A binder for this site on a bacterial urease-associated protein faced a mixed chemical problem. Acidic and basic side chains lay among leucines, cysteines and asparagines, spread over helices and loops. Covering such a surface means shielding its nonpolar parts from water without leaving polar groups buried and unpaired.

The target sequence: MQRYTPSRKDKMLELRPTCEHCNKGLPPESLEARICSYECTFCANCVNDILENVCPNCGGGFVPRPVRPAKNLKNDNFLGKNPASTKIKYRPVDLDAHALFAAAIKSIPAEKR

The starting binder, a nanobody (VHH): QVQLQESGGGLVQPGGSLRLSCAASGFLFDKYYMSWVRQAPGEGREWVSDINPSGSKTFYADSVKGRFTIARDNVKNTLYLLMDSLKSDDTAVYYCARARGPGPRTEANYDHWGQGTQVTVSS

The two are predicted to dock like this:
Amino acid sequence: MQRYTPSRKDKMLELRPTCEHCNKGLPPESLEARICSYECTFCANCVNDILENVCPNCGGGFVPRPVRPAKNLKNDNFLGKNPASTKIKYRPVDLDAHALFAAAIKSIPAEKR
Amino acid sequence: QVQLQESGGGLVQPGGSLRLSCAASGFLFDKYYMSWVRQAPGEGREWVSDINPSGSKTFYADSVKGRFTIARDNVKNTLYLLMDSLKSDDTAVYYCARARGPGPRTEANYDHWGQGTQVTVSS
């Protein structure tokens, strides 16, 4: 049985370098990065204080982004072989519009949306 | 129309105090980070302080920490900066700015600015 090794462009979580709303740096070791199910990336403060745990792109909730190992602990699955993305995605959310969009959603548990 | 209007600046002696106000209108004030940014003569703009939408988290530049207090009143849509123990180095135009969030404190983080209020600390 052949062991499957994921390739970067096919199946790998993209470690985006910044918060999509405020452009705060979110290096791969950061514990402040949050992602939605479509991998939109925001910092924890934006998720909690601004987005109210409602993704502006899909309406879903956020989870902490996992940290990719810096060392080759097993099978070349580490930052040295699969580096973080360098592409900045900066799309500040219209917060007045988001507050209205999120108003009906934020009280619904994420698994019920 | 987003509007930010500062007031409360003036001439003060070293060691004195001032309270700046910024009246906000035209947007959902309680959904935004707000900031004070200052500009001394002949210099670029310098971030002074941030406050989160609820007012529960405050952030300060090292140069003002312990002397300045940022606050907001989300009922009156007003941002404040209480400045104590003023020094000549605090002389600047103080701007109220609407911030996109807690991100980099560069001019790109601020999408609306007031006209500024002059603070002069002089003996």
């Amino acid at each position: 049985m052949q062991r499957y090794t994921p390739s970067r462009k096919d199946k790998m979580l993209e470690l985006r370098p910044t918060c999509e709303h405020c452009n705060k740096g979110l290096p791969p070791e950061s514990l402040e990065a949050r992602i939605c199910s479509y991998e939109c990336t925001f910092c924890a403060n934006c998720v909690n204080d601004i987005l109210e745990n409602v993704c502006p792109n899909c309406g879903g909730g956020f989870v902490p982004r996992p940290v990719r190992p810096a060392k080759n602990l097993k099978n070349d699955n580490f930052l040295g072989k699969n580096p973080a993305s360098t592409k900045i995605k900066y799309r500040p959310v219209d917060l007045d519009a988001h507050a209205l969009f999120a108003a009906a959603i934020k009280s619904i548990p994420a698994e019920k949306r | 129309q987003v509007q930010l209007q500062e007031s409360g600046g003036g001439l003060v002696q070293p060691g004195g105090s001032l309270r700046l106000s910024c009246a906000a209108s035209g947007f959902l004030f309680d959904k935004y980070y707000m900031s004070w940014v200052r500009q001394a003569p002949g210099e670029g703009r310098e971030w002074v302080s941030d406050i989160n939408p609820s007012g529960s988290k405050t952030f300060y530049a090292d140069s003002v920490k312990g002397r300045f207090t940022i606050a907001r009143d989300n009922v009156k849509n007003t941002l404040y900066l209480l400045m104590d123990s003023l020094k000549s180095d605090d002389t600047a135009v103080y701007y109220c700015a609407r911030a996109r969030g807690p991100g980099p404190r560069t001019e790109a983080n601020y999408d609306h600015w007031g006209q500024g209020t002059q603070v002069t600390v002089s003996s």

Numbering runs sequentially along each chain and follows no antibody scheme. Every structure and outcome here reflects how a prediction saw the interface, and none was measured in a lab. Each candidate carried one mutation in the binder and was compared with the reference, meaning the best design up to that point.

P104Q, in the binder's CDR3, improved the modelled interface. The proline had rested against target N23, whereas the glutamine only grazed C22 and N23. Those contacts hardly explain the gain, though releasing proline's backbone constraint may have helped the loop settle. This candidate became the reference.

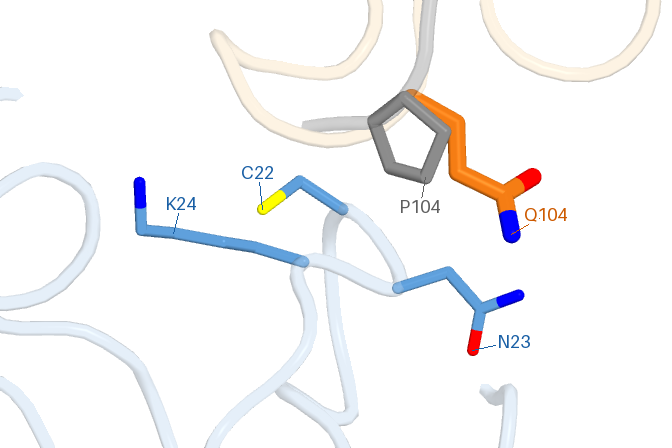
P104Q beside target C22, N23 and K24, with the old side chain in gray, the new one in orange and target residues in blue. In every panel, a dashed line is a polar contact in that particular model; only those that persist from model to model count as bonds in the text.

With G101R, also in CDR3, the modelled interface deteriorated sharply. Glycine had made glancing contact with target H21 and C22, and the arginine variant could not be placed reliably. The loop may have needed glycine's small size or backbone freedom, and G101 stayed.

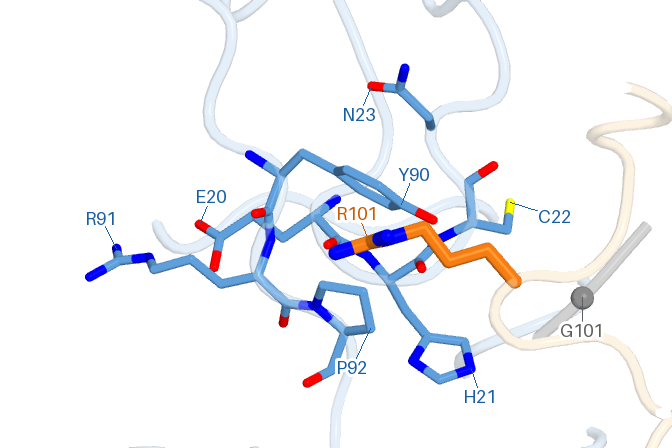
G101R laid onto the earlier design's pose, near target H21, C22, Y90 and P92.

Y32V in CDR1 made the modelled interface deteriorate and was dropped. The tyrosine had lain against target L95 and hydrogen-bonded to D96, while valine left the binding arrangement uncertain. A short side chain without a hydroxyl probably could not serve both neighbours.

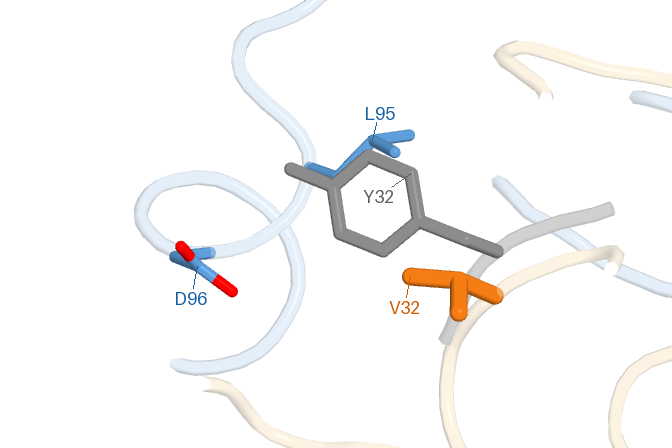
Y32V with target L95 and D96.

In CDR2, N52R brought a large deterioration, so the reference stood. Asparagine had only brushed target D49. An arginine might seem a natural partner for that acid, but no dependable pose emerged, perhaps because its broad guanidinium group was hard to accommodate.

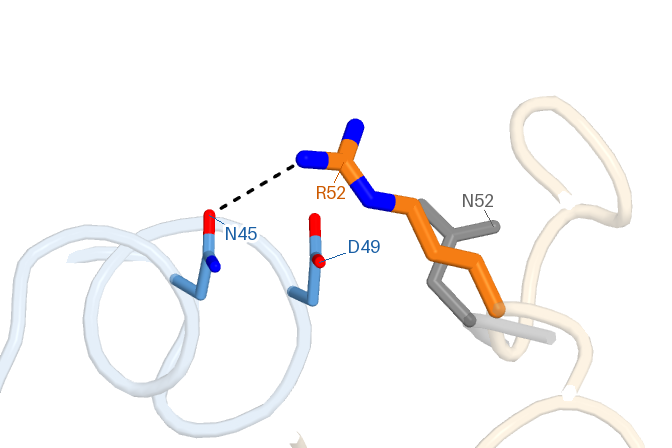
N52R near target N45 and D49.

After K31D in CDR1, the modelled interface deteriorated severely. Lysine had formed a salt bridge with target E52 and leaned on A99, despite lying close to the like charge of target K106. Aspartate gave no trustworthy placement and was discarded. Pairing with E52 apparently mattered more than relieving any repulsion from K106.

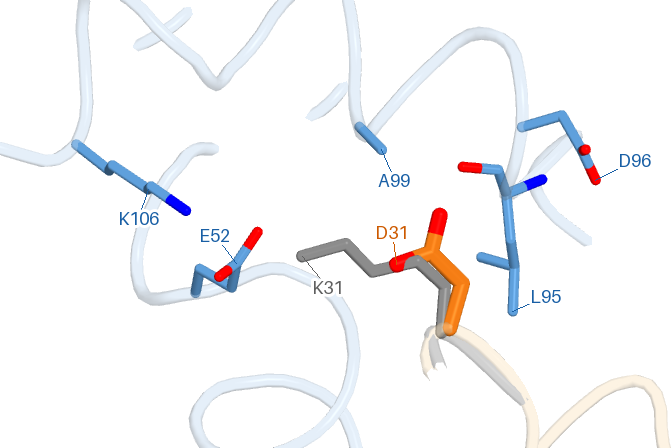
K31D superimposed on the earlier design's pose, with target E52, A99 and K106.

L28F, in the same loop, improved the modelled interface and was carried forward with P104Q. Leucine had contacted target D96 and made a backbone hydrogen bond to it. Phenylalanine kept both interactions and also reached A99 and L100, suggesting that the larger ring covered more of this helix's nonpolar surface.

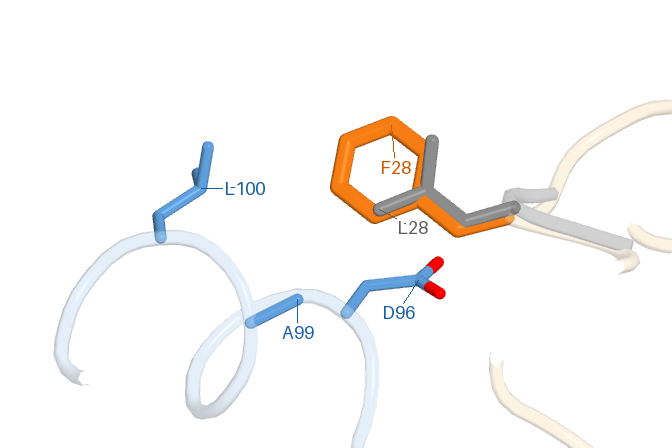
L28F alongside target D96, A99 and L100.

Back in CDR3, P102E caused the modelled interface to deteriorate. Proline had only skimmed target N45, whereas glutamate sat against it and formed a hydrogen bond. The cost of partly removing a charge from water may have outweighed that new bond, and the mutation was not kept.

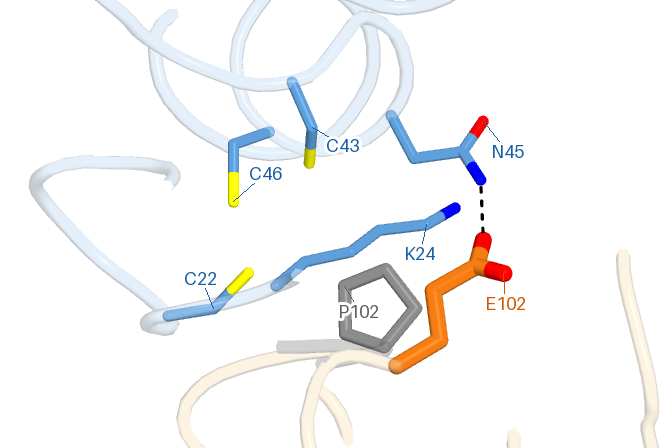
P102E among target C22, K24, C43, N45 and C46.

Y33T in CDR1 led to a steep deterioration, leaving the reference unchanged. Tyrosine had hydrogen-bonded to target D49 while resting on D49 and I50. With threonine, the prediction found no convincing complex. Threonine also has a hydroxyl, but presumably lacked the reach and the ring surface.

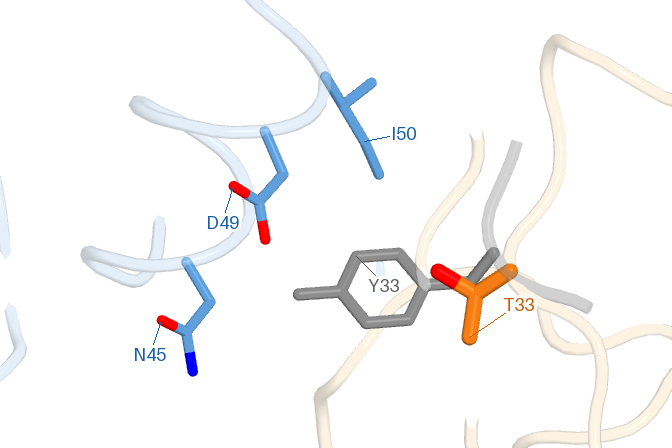
Y33T with target N45, D49 and I50.

With P102F in CDR3, the modelled interface improved greatly. Like proline, phenylalanine made only marginal contact with target N45, so its own contacts do not account for the result. Elsewhere, binder Y33 gained a hydrogen bond to the backbone of N45, hinting that the ring helped seat neighbouring residues. P102F joined L28F and P104Q in the reference.

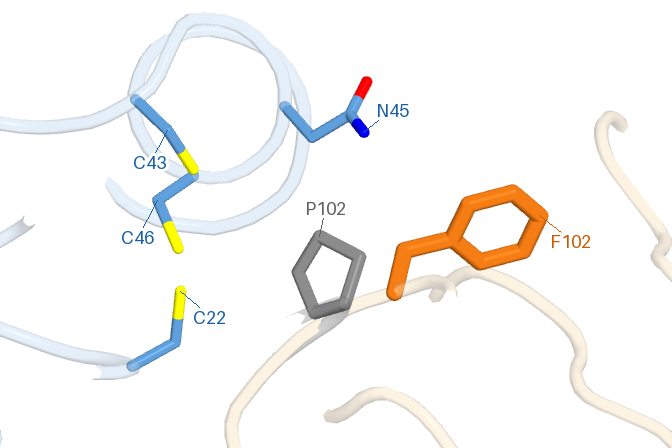
P102F near target C22, C43, N45 and C46.

Y33L made the modelled interface deteriorate badly and was set aside. Tyrosine had bonded to target D49 and the N45 backbone and covered D49 and I50, but leucine held no consistent contact. Binder F102 now lay against D49 and I50, while binder R100 and Q104 lost their packing against target C22 and K24, respectively. Together with Y33T, this suggested that neither a hydroxyl nor hydrophobic bulk alone could replace tyrosine.

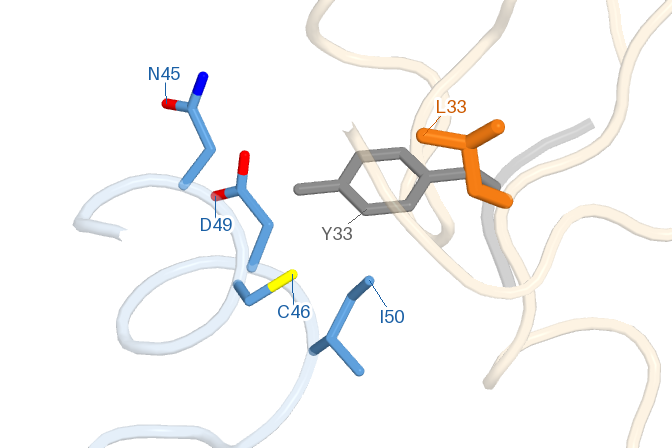
Y33L beside target N45, C46, D49 and I50.

Q104P, which restored the starting residue, produced a large deterioration. By this stage the glutamine rested against target K24, and with proline the pose became uncertain, so Q104 stayed. The loss exceeded the original gain, possibly because the intervening mutations had made the loop less tolerant of proline.

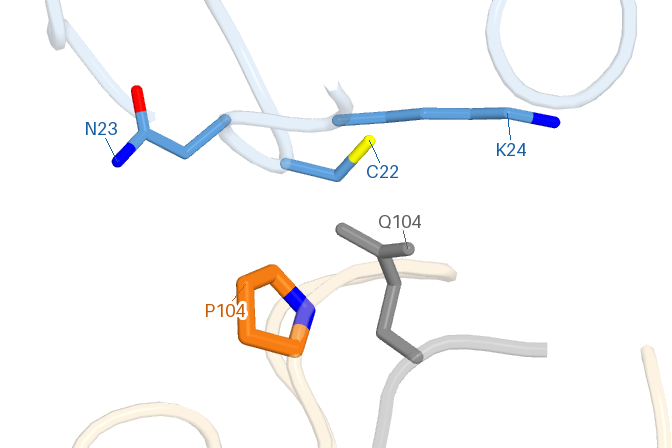
Q104P with target C22, N23 and K24.

N52K in CDR2 left the modelled interface essentially unchanged. Where asparagine had scarcely met target D49, lysine lay against it, formed a salt bridge with it and hydrogen-bonded to N45. However, binder K57 lost those same polar interactions, and binder P53 lost contact with target I50. One lysine seemed simply to have taken over from another, and the reference kept N52. The tolerance of lysine also suggested that positive charge alone had not been the trouble with N52R.

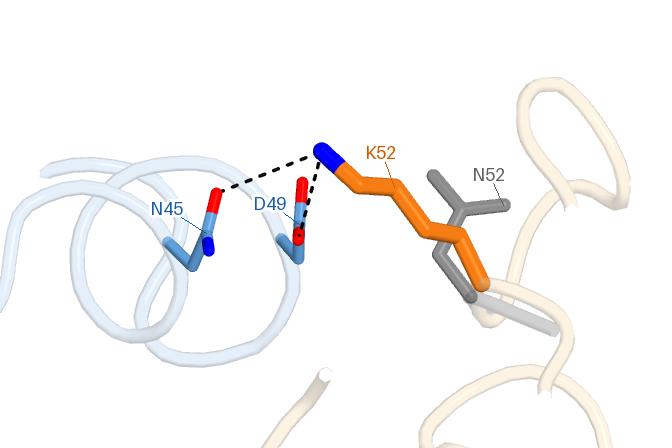
N52K next to target N45 and D49.

When K57F was introduced in CDR2, the modelled interface deteriorated heavily. Lysine had supplied a hydrogen bond to target N45 and a salt bridge to D49. A phenylalanine side chain can make neither, which plausibly explains why this candidate had no reliable pose. K57 was retained.

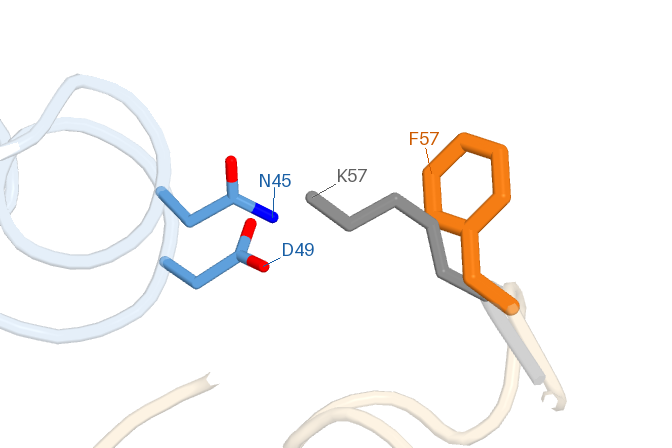
K57F with target N45 and D49.

F102Y added just a hydroxyl in CDR3, and the modelled interface deteriorated sharply. Tyrosine contacted target N45 more fully than phenylalanine had. Meanwhile, binder Y33 lost its bond to the N45 backbone, and binder P53 and R100 no longer rested against target I50 and C22, respectively. Accommodating the hydroxyl may have shifted the surrounding interface, and F102 remained.

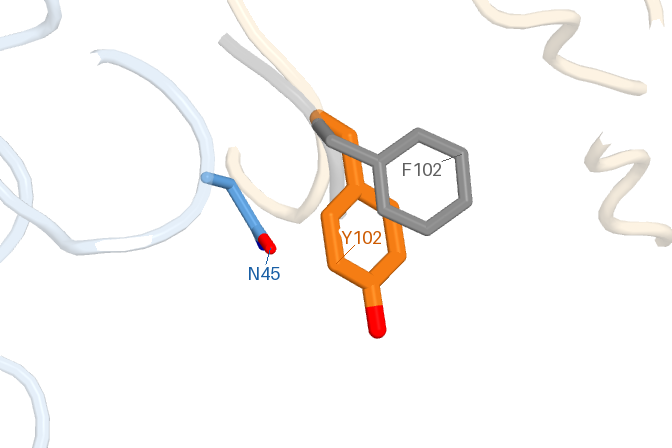
F102Y beside target N45.

F27T in CDR1 brought a large deterioration and was not adopted. Phenylalanine had only grazed target D96, and threonine kept no lasting contact with the target. The larger changes were nearby: binder F28 lost its backbone hydrogen bond to D96, while binder Y32 lost both its packing against D96 and its bond to that residue's backbone. F27 therefore probably served as a support, holding CDR1 in a shape that let its neighbours engage the target.

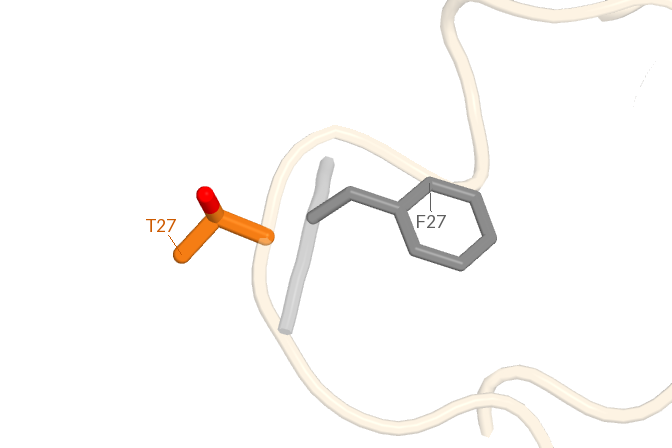
F27T with the old binder laid onto the new pose, and no target residue close enough to be drawn.

With R100K in CDR3, the modelled interface deteriorated greatly, so R100 stayed. Arginine had made a backbone hydrogen bond to target H21, hydrogen-bonded to Y90, and lain against C22 and P92. Lysine preserved the charge and both hydrogen bonds but lost the packing against C22 and P92. This suggested that arginine's broad, flat end contributed surface that lysine could not supply.

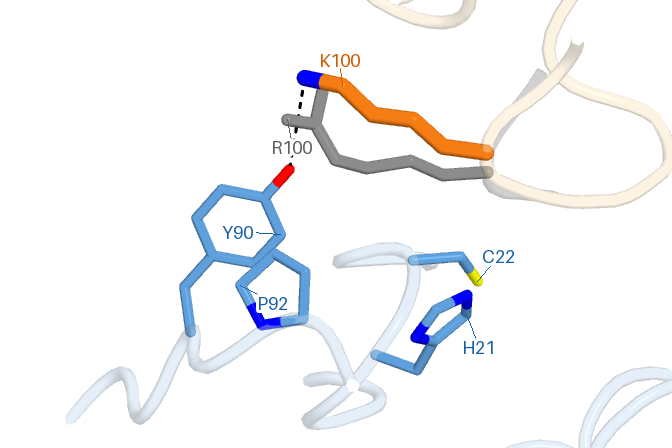
R100K among target H21, C22, Y90 and P92.

The best design overall combined L28F, P102F and P104Q. Its modelled interface was greatly improved over that of the starting nanobody and was predicted with confidence.

The final sequence: QVQLQESGGGLVQPGGSLRLSCAASGFFFDKYYMSWVRQAPGEGREWVSDINPSGSKTFYADSVKGRFTIARDNVKNTLYLLMDSLKSDDTAVYYCARARGFGQRTEANYDHWGQGTQVTVSS

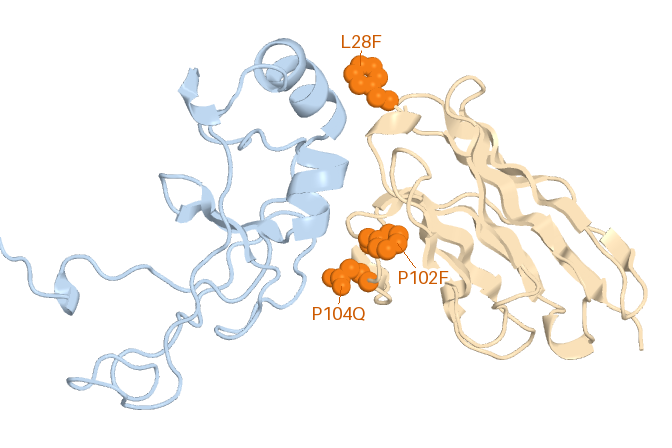
The whole final complex, with the target in pale blue, the binder in pale orange and the side chains from L28F, P102F and P104Q as orange spheres.

For this target, the predictions favored a binder that paired the acidic residues while covering the nonpolar surface beside them. Binder K31 and K57 supplied salt bridges to target E52 and D49. Binder Y32 and Y33 combined hydrogen bonding with ring packing, the first at target L95 and D96 and the second at N45, D49 and I50. Phenylalanine at binder position 28 extended coverage to target A99 and L100, and arginine at 100 spanned the target loops carrying H21, C22, Y90 and P92.

The predictions also favored several binder residues with little direct contact, probably for their effect on loop shape: phenylalanine at 27 and 102, glycine at 101, and glutamine over proline at 104. Position 52 accepted asparagine or lysine, but not arginine. They disfavored smaller replacements for the aromatics at 27, 32 and 33, a reversed charge at 31, a nonpolar ring at 57, lysine at 100, and glutamate or tyrosine at 102. A new contact at the mutated position was no guarantee of predicted improvement, particularly when neighbouring residues lost theirs.